# Shaping a minibinder against an Ilumatobacter hydrolase-fold protein

The target, an AB hydrolase-1 domain-containing protein from Ilumatobacter: MPATPLTPADLDRIPAPTGPPNRAGLIGEVSTVLQPGRLLLKSPRLRSAPRGDGRIALFLPGWKAPDVSTLPIRGYLGRLGHDARSWGLGVNQGDVEAKRDEMIGIVERLAESSGRPVNLVGWSLGGVVSREIARNTPDAVHRVVTYGTPVVGGPTHTAGASTYAESELARIRALQEHLDATDPIATPITAIFTRNDSAVDWRACIDRSSTAVTMIEVGSTHVGLGIDPDVWLVVANALAE

The starting design, a 66-residue minibinder: DEEEDEEDEEEDIKKLFKKYLKPLSKFLKEAAKIDLSTEEGIEKLMELLRDFLMIMSYNFYKFFQR

Predicted starting complex, target first:
């Protein structure tokens, strides 16, 4: 389903997130199996997306996802002319603050050696890390694209909330709210979300604090976002700007 | 460019589509056996989905890399 950016009026009508999605809703993730067929059917349109100019684009996987989970979209963007790379840190263990700190150095080095800032593309929790990299080293980051990334309440409104102690959820939530209020992200962000998200309350994906955000809705499942041709097209267009 | 020849891409798409249908059929057959009213069933379904996606990721990466 083609995506159209949300207007400010659209954003005003979206309520706050209310909690993690119901676990029984994970059954809906089965429709992810339709995405490879959709990729094939939309191949001509995917091929006609704008070309890249060799800028490095780092791909950050979701929670507990290996680097291989980003291979198909990296192959596609590489074909278009982007320098699409894995973040290089293996499986995303969920240690956002530690990975942010490590990635800042990597991103700064790549921006220095290539002579220009890099792009960051993050799925779900990988988008949380990407956003924090951009907050902390904005001169090294050209653009951030996220899909299925909770930006409200930390992990509170995600399927992963139950794995955290309540005190740790409160700490993460308070820190995120503080940073968004006092040091909002200025880097251009394209934030992709789906109302069919069974892992993240989609209302937690709505970014009202960053200063240069485009919010785009697609019709995928959470797991299907990384192999959704509509997401691939949005990413390709965003990275070509 | 020979790599961007529309005729060659159409043939590759047909090959990849066949490599999609076989694992899809297997997934649907196995998923139909699962009791989705239970937590164990939901977990089994997610494992089945993960296995399907790994197969698709490898095949589709090769296609889109070219």
């Amino acid at each position: 389903m083609p995506a159209t950016p949300l207007t400010p009026a659209d954003l005003d009508r979206i309520p706050a997130p209310t909690g993690p999605p119901n676990r029984a809703g994970l059954i809906g993730e089965v429709s992810t199996v339709l995405q490879p067929g959709r990729l094939l059917l939309k191949s001509p349109r995917l091929r006609s997306a704008p070309r890249g100019d060799g800028r490095i684009a780092l791909f950050l996987p979701g929670w507990k996802a290996p680097d291989v989970s980003t291979l198909p979209i990296r192959g596609y963007l590489g074909r278009l002319g982007h320098d699409a790379r894995s973040w290089g840190l293996g499986v995303n263990q969920g240690d956002v603050e530690a990975k942010r700190d490590e990635m800042i150095g990597i991103v700064e080095r790549l921006a220095e050696s290539s002579g220009r800032p890099v792009n960051l593309v993050g799925w779900s929790l990988g988008g949380v890390v990407s956003r924090e990299i951009a907050r902390n080293t904005p001169d090294a980051v050209h653009r951030v694209v996220t899909y299925g990334t909770p930006v409200v309440g930390g992990p509170t409104h995600t399927a992963g909330a139950s794995t955290y102690a309540e005190s740790e959820l409160a700490r993460i939530r308070a820190l995120q709210e503080h940073l968004d209020a006092t040091d909002p992200i200025a880097t251009p962000i394209t934030a992709i979300f789906t109302r069919n998200d069974s892992a993240v309350d989609w209302r937690a994906c709505i970014d009202r604090s960053s200063t240069a955000v485009t919010m785009i809705e697609v019709g995928s499942t959470h797991v299907g976002l990384g192999i959704d041709p509509d997401v691939w097209l949005v990413v390709a267009n965003a990275l070509a700007e | 460019d020979e790599e961007e020849d529309e005729e060659d891409e159409e043939e590759d798409i047909k090959k990849l589509f066949k490599k999609y249908l076989k694992p899809l059929s297997k997934f649907l057959k196995e998923a139909a056996k699962i009791d989705l009213s239970t937590e164990e069933g939901i977990e089994k379904l997610m494992e089945l989905l993960r296995d399907f996606l790994m197969i698709m990721s490898y095949n589709f990466y090769k296609f889109f890399q070219r």

The site is mostly helical and largely nonpolar. It runs from target Arg23 past Val33, Pro36 and Leu40 to Arg47, and includes residues from Val68 to Arg79, along with Val223, Ile227 and Trp232. The binder covers it with two helices joined by a loop. Every structure and outcome here comes from a computer prediction, with nothing measured in the laboratory. All edits are to the binder, and each set is applied to the working design, the best one so far.

## The edges of the interface

What happens when L36V, L49F and F64L are made together? Binder Leu36 touches target Ile27, Leu49 meets target Glu29 and Thr32, and Phe64 sits among target Leu39, Leu46, Tyr76 and Trp232.

The model finds this design far less likely to bind, so the starting design stays. The binder can no longer be placed reliably, leaving its new contacts unknown. Leucine may underfill the hollow around position 64, but either other edit could be responsible.

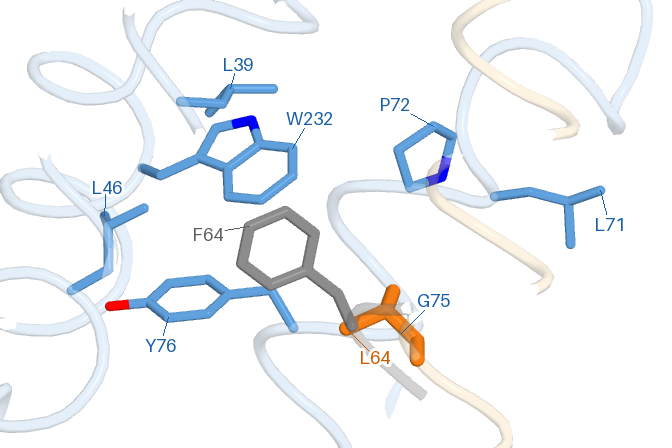
F64L laid onto the starting pose, with the old side chain gray, the new one orange, and target residues including Leu39, Tyr76 and Trp232 blue. Here and below, any dashes link polar atoms that lie close in one sampled model; the text counts only contacts that most of the models share.

How do E9F, E43D and Q65S fare? Binder Glu9 and Glu43 form salt bridges with target Arg47 and Arg23 respectively, while binder Gln65 only grazes target Gly75 and Arg79.

Binding becomes more likely, by the model, and this is now the working design. Phe9 lies against target Arg47, Asp43 keeps its salt bridge, and Ser65 settles onto target Gly75. A ring may suit arginine's flat end, and a small serine may fit closer to glycine, though no single edit can be credited.

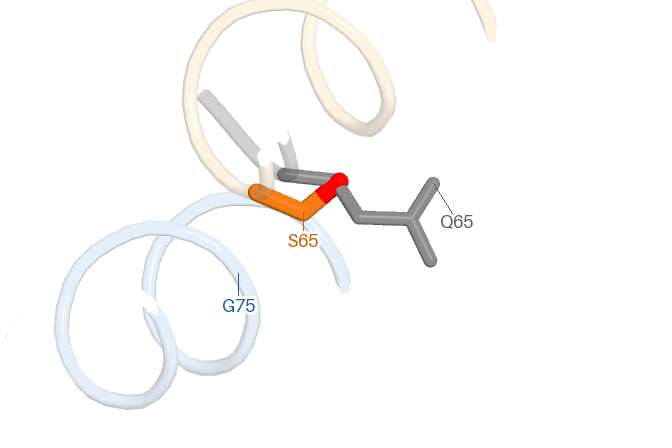
Q65S beside target Gly75.

What does Y58W do? Binder Tyr58, on the second helix, rests on target Val68.

The predicted chance of binding is about the same, and tyrosine stays. Tryptophan keeps that contact and also reaches target Leu71, so touching more of the target need not bring a gain.

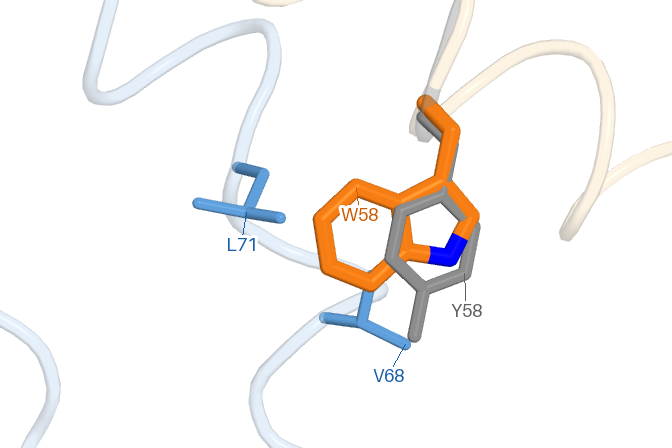
Y58W with target Val68 and Leu71.

## Around target Val33 and Pro36

What follows from Y20I, L45I and F63Y? Binder Tyr20 hydrogen-bonds to the backbone of target Val33 and covers target Pro36 and Gly37. Binder Leu45 touches target Ile27 and Val30, and Phe63 brushes target Ser43 and Arg79.

This design is far less likely to bind, by the model, and is dropped. Ile20 meets target Pro36 and Leu40, but its side chain cannot hydrogen-bond. Ile45 keeps only target Val30. Tyr63 gains a hydrogen bond to target Ser43, apparently too little to offset the losses.

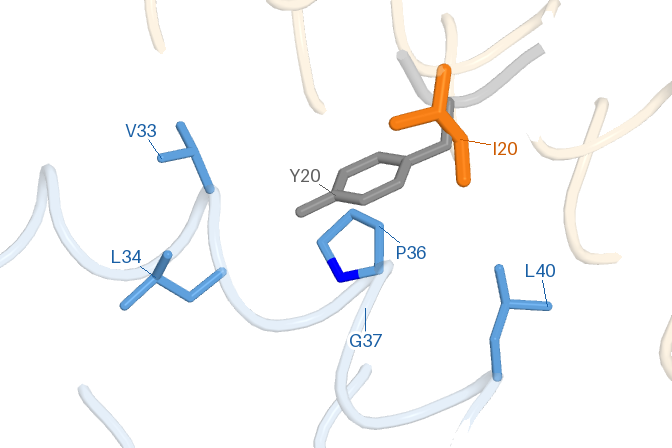
Y20I near target Val33, Pro36, Gly37 and Leu40.

And F52W alone? Binder Phe52, midway along the second helix, lies across target Val33 and Pro36.

The model rates binding less likely, so phenylalanine remains. Trp52 keeps both contacts and adds target Thr32, and binder Ile13 gains target Leu40. However, binder Leu53 loses target Thr32 and Val223, which suggests that the larger ring crowds its neighbour.

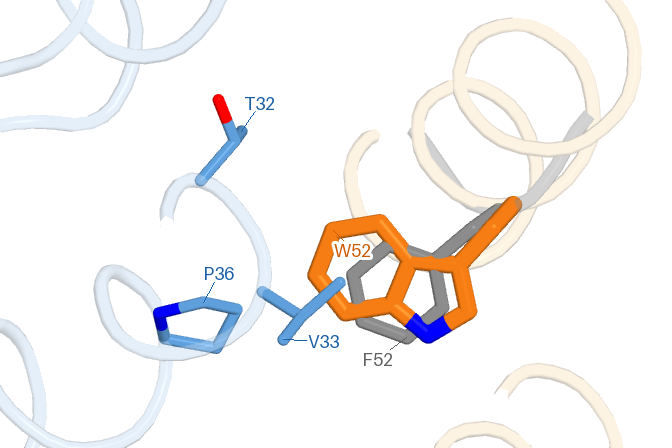
F52W against target Thr32, Val33 and Pro36.

What about L45I, M46L and F52Y? Binder Leu45 meets target Ile27 and Val30, Met46 meets target Leu26 and Glu29, and Phe52 covers target Val33 and Pro36.

By the model, the result is less likely to bind, and it is set aside. Tyr52 adds a hydrogen bond to the backbone of target Val33. Yet Ile45 loses target Ile27, Leu46 loses target Glu29, and binder Ile42 leaves target Leu26. Thinner packing along the helix may outweigh the new bond.

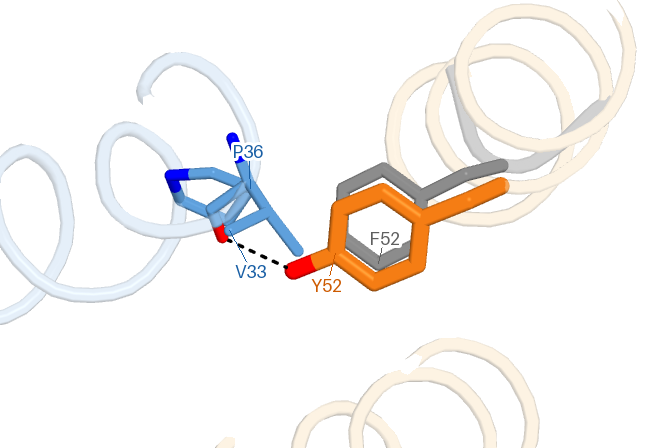
F52Y with target Val33 and Pro36.

How does the binder respond to E6P, F27Y and F63V? Its Glu6 has no steady partner, Phe27 spans target Val30 and Val33, and Phe63 skims target Ser43 and Arg79.

Predicted binding becomes far less likely, and none of the edits is kept. Pro6 reaches target Arg47, Tyr27 loses target Val30, and Val63 only grazes target Arg79. Binder Phe9 and Glu10 gain contacts, while binder Leu16, Tyr20 and Phe60 lose some. Proline may disturb the first helix, or the added hydroxyl may sit poorly beside the valines.

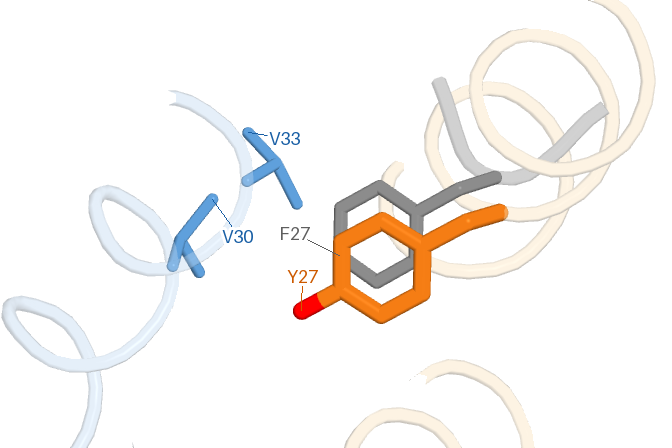
F27Y beside target Val30 and Val33.

What comes of L24V, F52Q and R66E? Binder Leu24 and Phe52 both touch target Val33, with Phe52 also on target Pro36. The binder's terminal Arg66 lightly brushes target Arg47 and Arg79.

The model judges this design far less likely to bind, and the working design stands. No dependable pose emerges. Shortening leucine and replacing a ring with a polar amide plausibly strips nonpolar cover from target Val33, though the charge reversal may also matter.

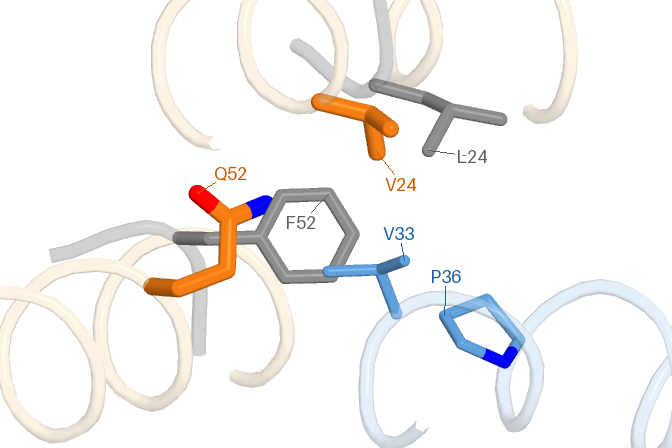
F52Q and L24V around target Val33 and Pro36.

## Along the binder's second helix

Where do F27Y, I42A and Y61N lead? Binder Phe27 touches target Val30 and Val33, Ile42 leans on target Arg23 and Leu26, and Tyr61 covers target Leu71 and Gly75.

They make binding far less likely, by the model, and are discarded. Tyr27 again loses target Val30, Ala42 scarcely reaches its old partners, and Asn61 keeps only target Leu71. Binder Asp43 also loses its salt bridge, and Met46 its contact with target Leu26. The interface seems to loosen in several places at once.

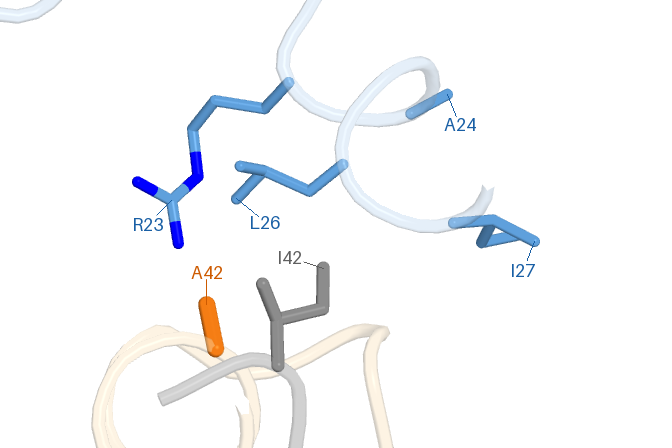
I42A near target Arg23, Leu26 and Ile27.

What is the effect of F60L? Binder Phe60 sits against target Pro36, Leu39 and Leu40.

The model finds this design more likely to bind, and it becomes the working design. Leu60 keeps target Pro36 and Leu39 and trades target Leu40 for Pro72 and Ile227, while binder Leu53 loses target Val223. The gain belongs to this edit alone, perhaps because a branched side chain fits this nonpolar recess better than a flat ring.

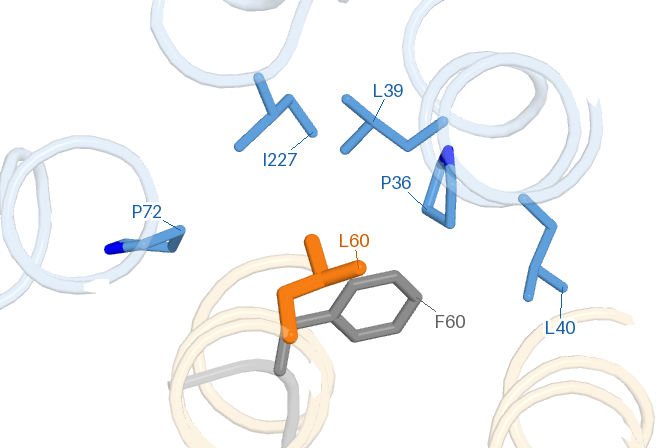
F60L among target Pro36, Leu39, Leu40, Pro72 and Ile227.

How do L49M, F64A and R66Y compare? Binder Leu49 touches target Glu29 and Thr32, and Phe64 meets target Leu39, Ser43, Leu46, Tyr76 and Trp232. Binder Arg66 makes a backbone hydrogen bond with target Arg79.

Binding is far less likely in the prediction, so the edits are dropped. Met49 meets target Glu29, Val30 and Val223, and Tyr66 loses the hydrogen bond. Ala64 touches target Gly75, Tyr76 and Trp232 but neither leucine, probably leaving a nonpolar hollow underfilled.

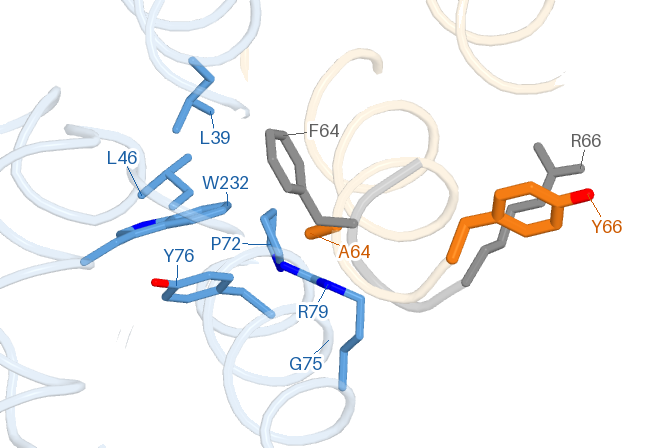
F64A and R66Y with target Leu39, Leu46, Tyr76, Arg79 and Trp232.

## The binder's first helix and loop

What do D8Q, I13L and L16A bring? Binder Asp8 has no steady contact, while Ile13 and Leu16 both rest on target Leu40.

By the model, this design is more likely to bind, and it takes over as the working design. Leu13 and Ala16 still touch target Leu40, and Gln8 remains free. Binder Phe17 gains target Leu41 and Phe63 gains target Leu40, although Leu60 loses target Ile227. Less bulk may let the helices settle more snugly, but the edits cannot be separated.

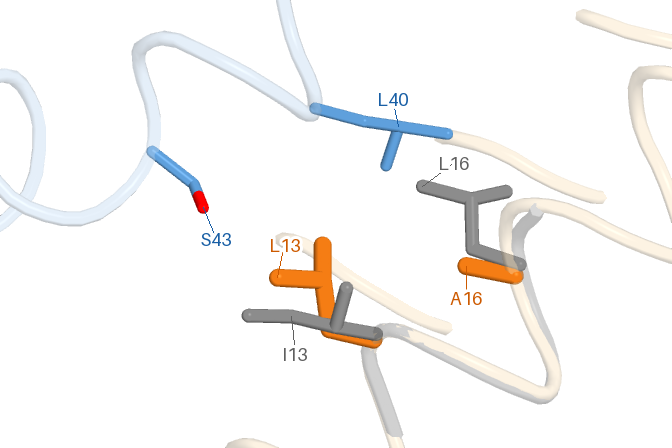
I13L and L16A near target Leu40 and Ser43.

What happens with F9H, Y20M and F52Y? Binder Phe9 touches target Pro44 and Arg47, Tyr20 bonds to the backbone of target Val33, and Phe52 covers target Val33 and Pro36.

The model makes this design less likely to bind, and it is not kept. His9 leaves target Pro44 and hydrogen-bonds to target Ser43. Met20 reaches target Leu40 but lacks the backbone bond, which Tyr52 now supplies while losing target Pro36. The new polar contacts apparently do not replace what the original rings provide.

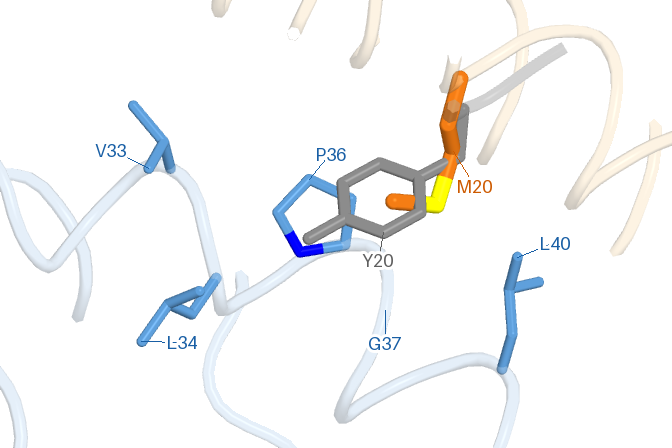
Y20M beside target Val33, Pro36, Gly37 and Leu40.

How about Y20K, Y61L and R66M? Binder Tyr20 and Arg66 make their hydrogen bonds to target Val33 and Arg79 respectively, and Tyr61 covers target Leu71 and Gly75.

This combination is predicted to be far less likely to bind, and the working design holds. Lys20 still touches target Pro36 and Gly37, but both hydrogen bonds disappear, and Leu61 misses target Gly75. These losses may outweigh new contacts elsewhere, such as those with target Val223.

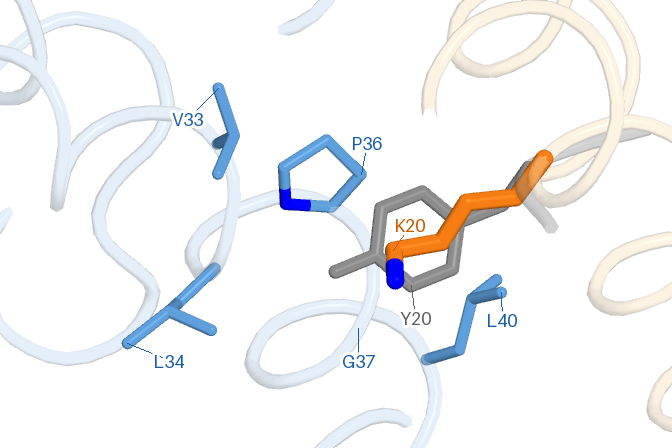
Y20K with target Val33, Pro36 and Gly37.

What does L36P do in the loop? Binder Leu36 touches target Ile27.

The model finds binding about as likely as before, so leucine stays. Proline keeps the contact, though binder Leu45 loses target Ile27. The loop seems able to accommodate proline's constrained backbone.

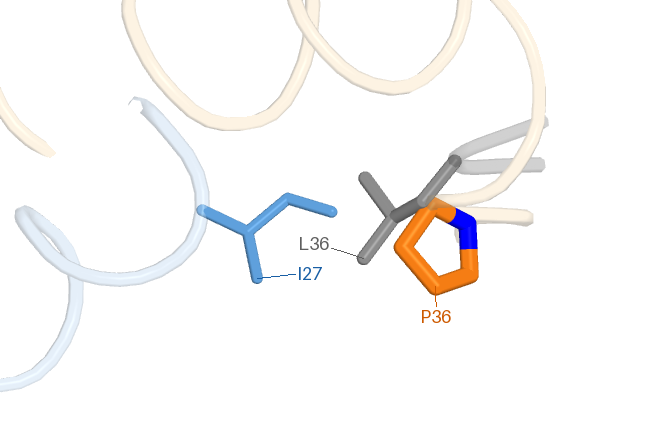
L36P beside target Ile27.

## The whole interface

The best design carries D8Q, E9F, I13L, L16A, E43D, F60L and Q65S. By the model, it is far more likely to bind than the starting design, and its interface is predicted with confidence.

Its sequence: DEEEDEEQFEEDLKKAFKKYLKPLSKFLKEAAKIDLSTEEGIDKLMELLRDFLMIMSYNLYKFFSR

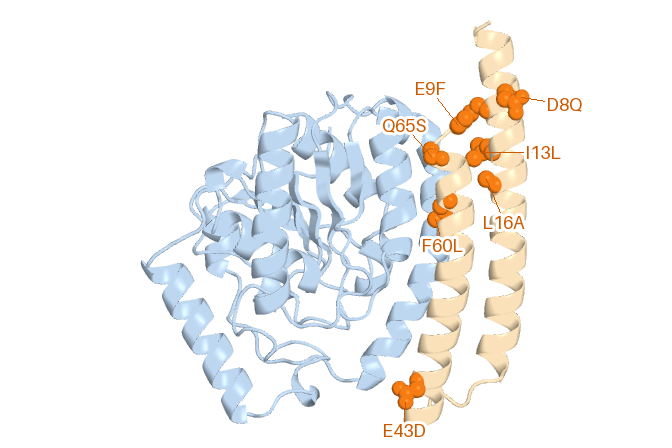
The final complex, with the target pale blue, the binder pale orange, and side chains that differ from the start as orange spheres.

The predictions favor continuous nonpolar cover over target Val30, Val33 and Pro36, supplied by binder Leu24, Phe27, Leu45 and Phe52, with Tyr20 adding a hydrogen bond to the target's backbone. Further along, they favor binder Tyr61 over target Leu71 and Gly75, and a large ring at position 64 beside target Tyr76 and Trp232. At the edges, the favored design has Phe9 against target Arg47, Leu13 and a small Ala16 against target Leu40, Ile42 against target Leu26, and acids at positions 39 and 43 facing target Arg23. Most of these preferences are inferred from grouped edits.

Single edits give the clearest guidance: leucine is favored over phenylalanine at binder position 60, and phenylalanine over tryptophan at 52, while Trp58 and Pro36 are tolerated. The predictions argue against replacing Tyr20, shrinking positions 42, 61 or 64, and adding polar groups at 27 or 52, even where a new hydrogen bond forms.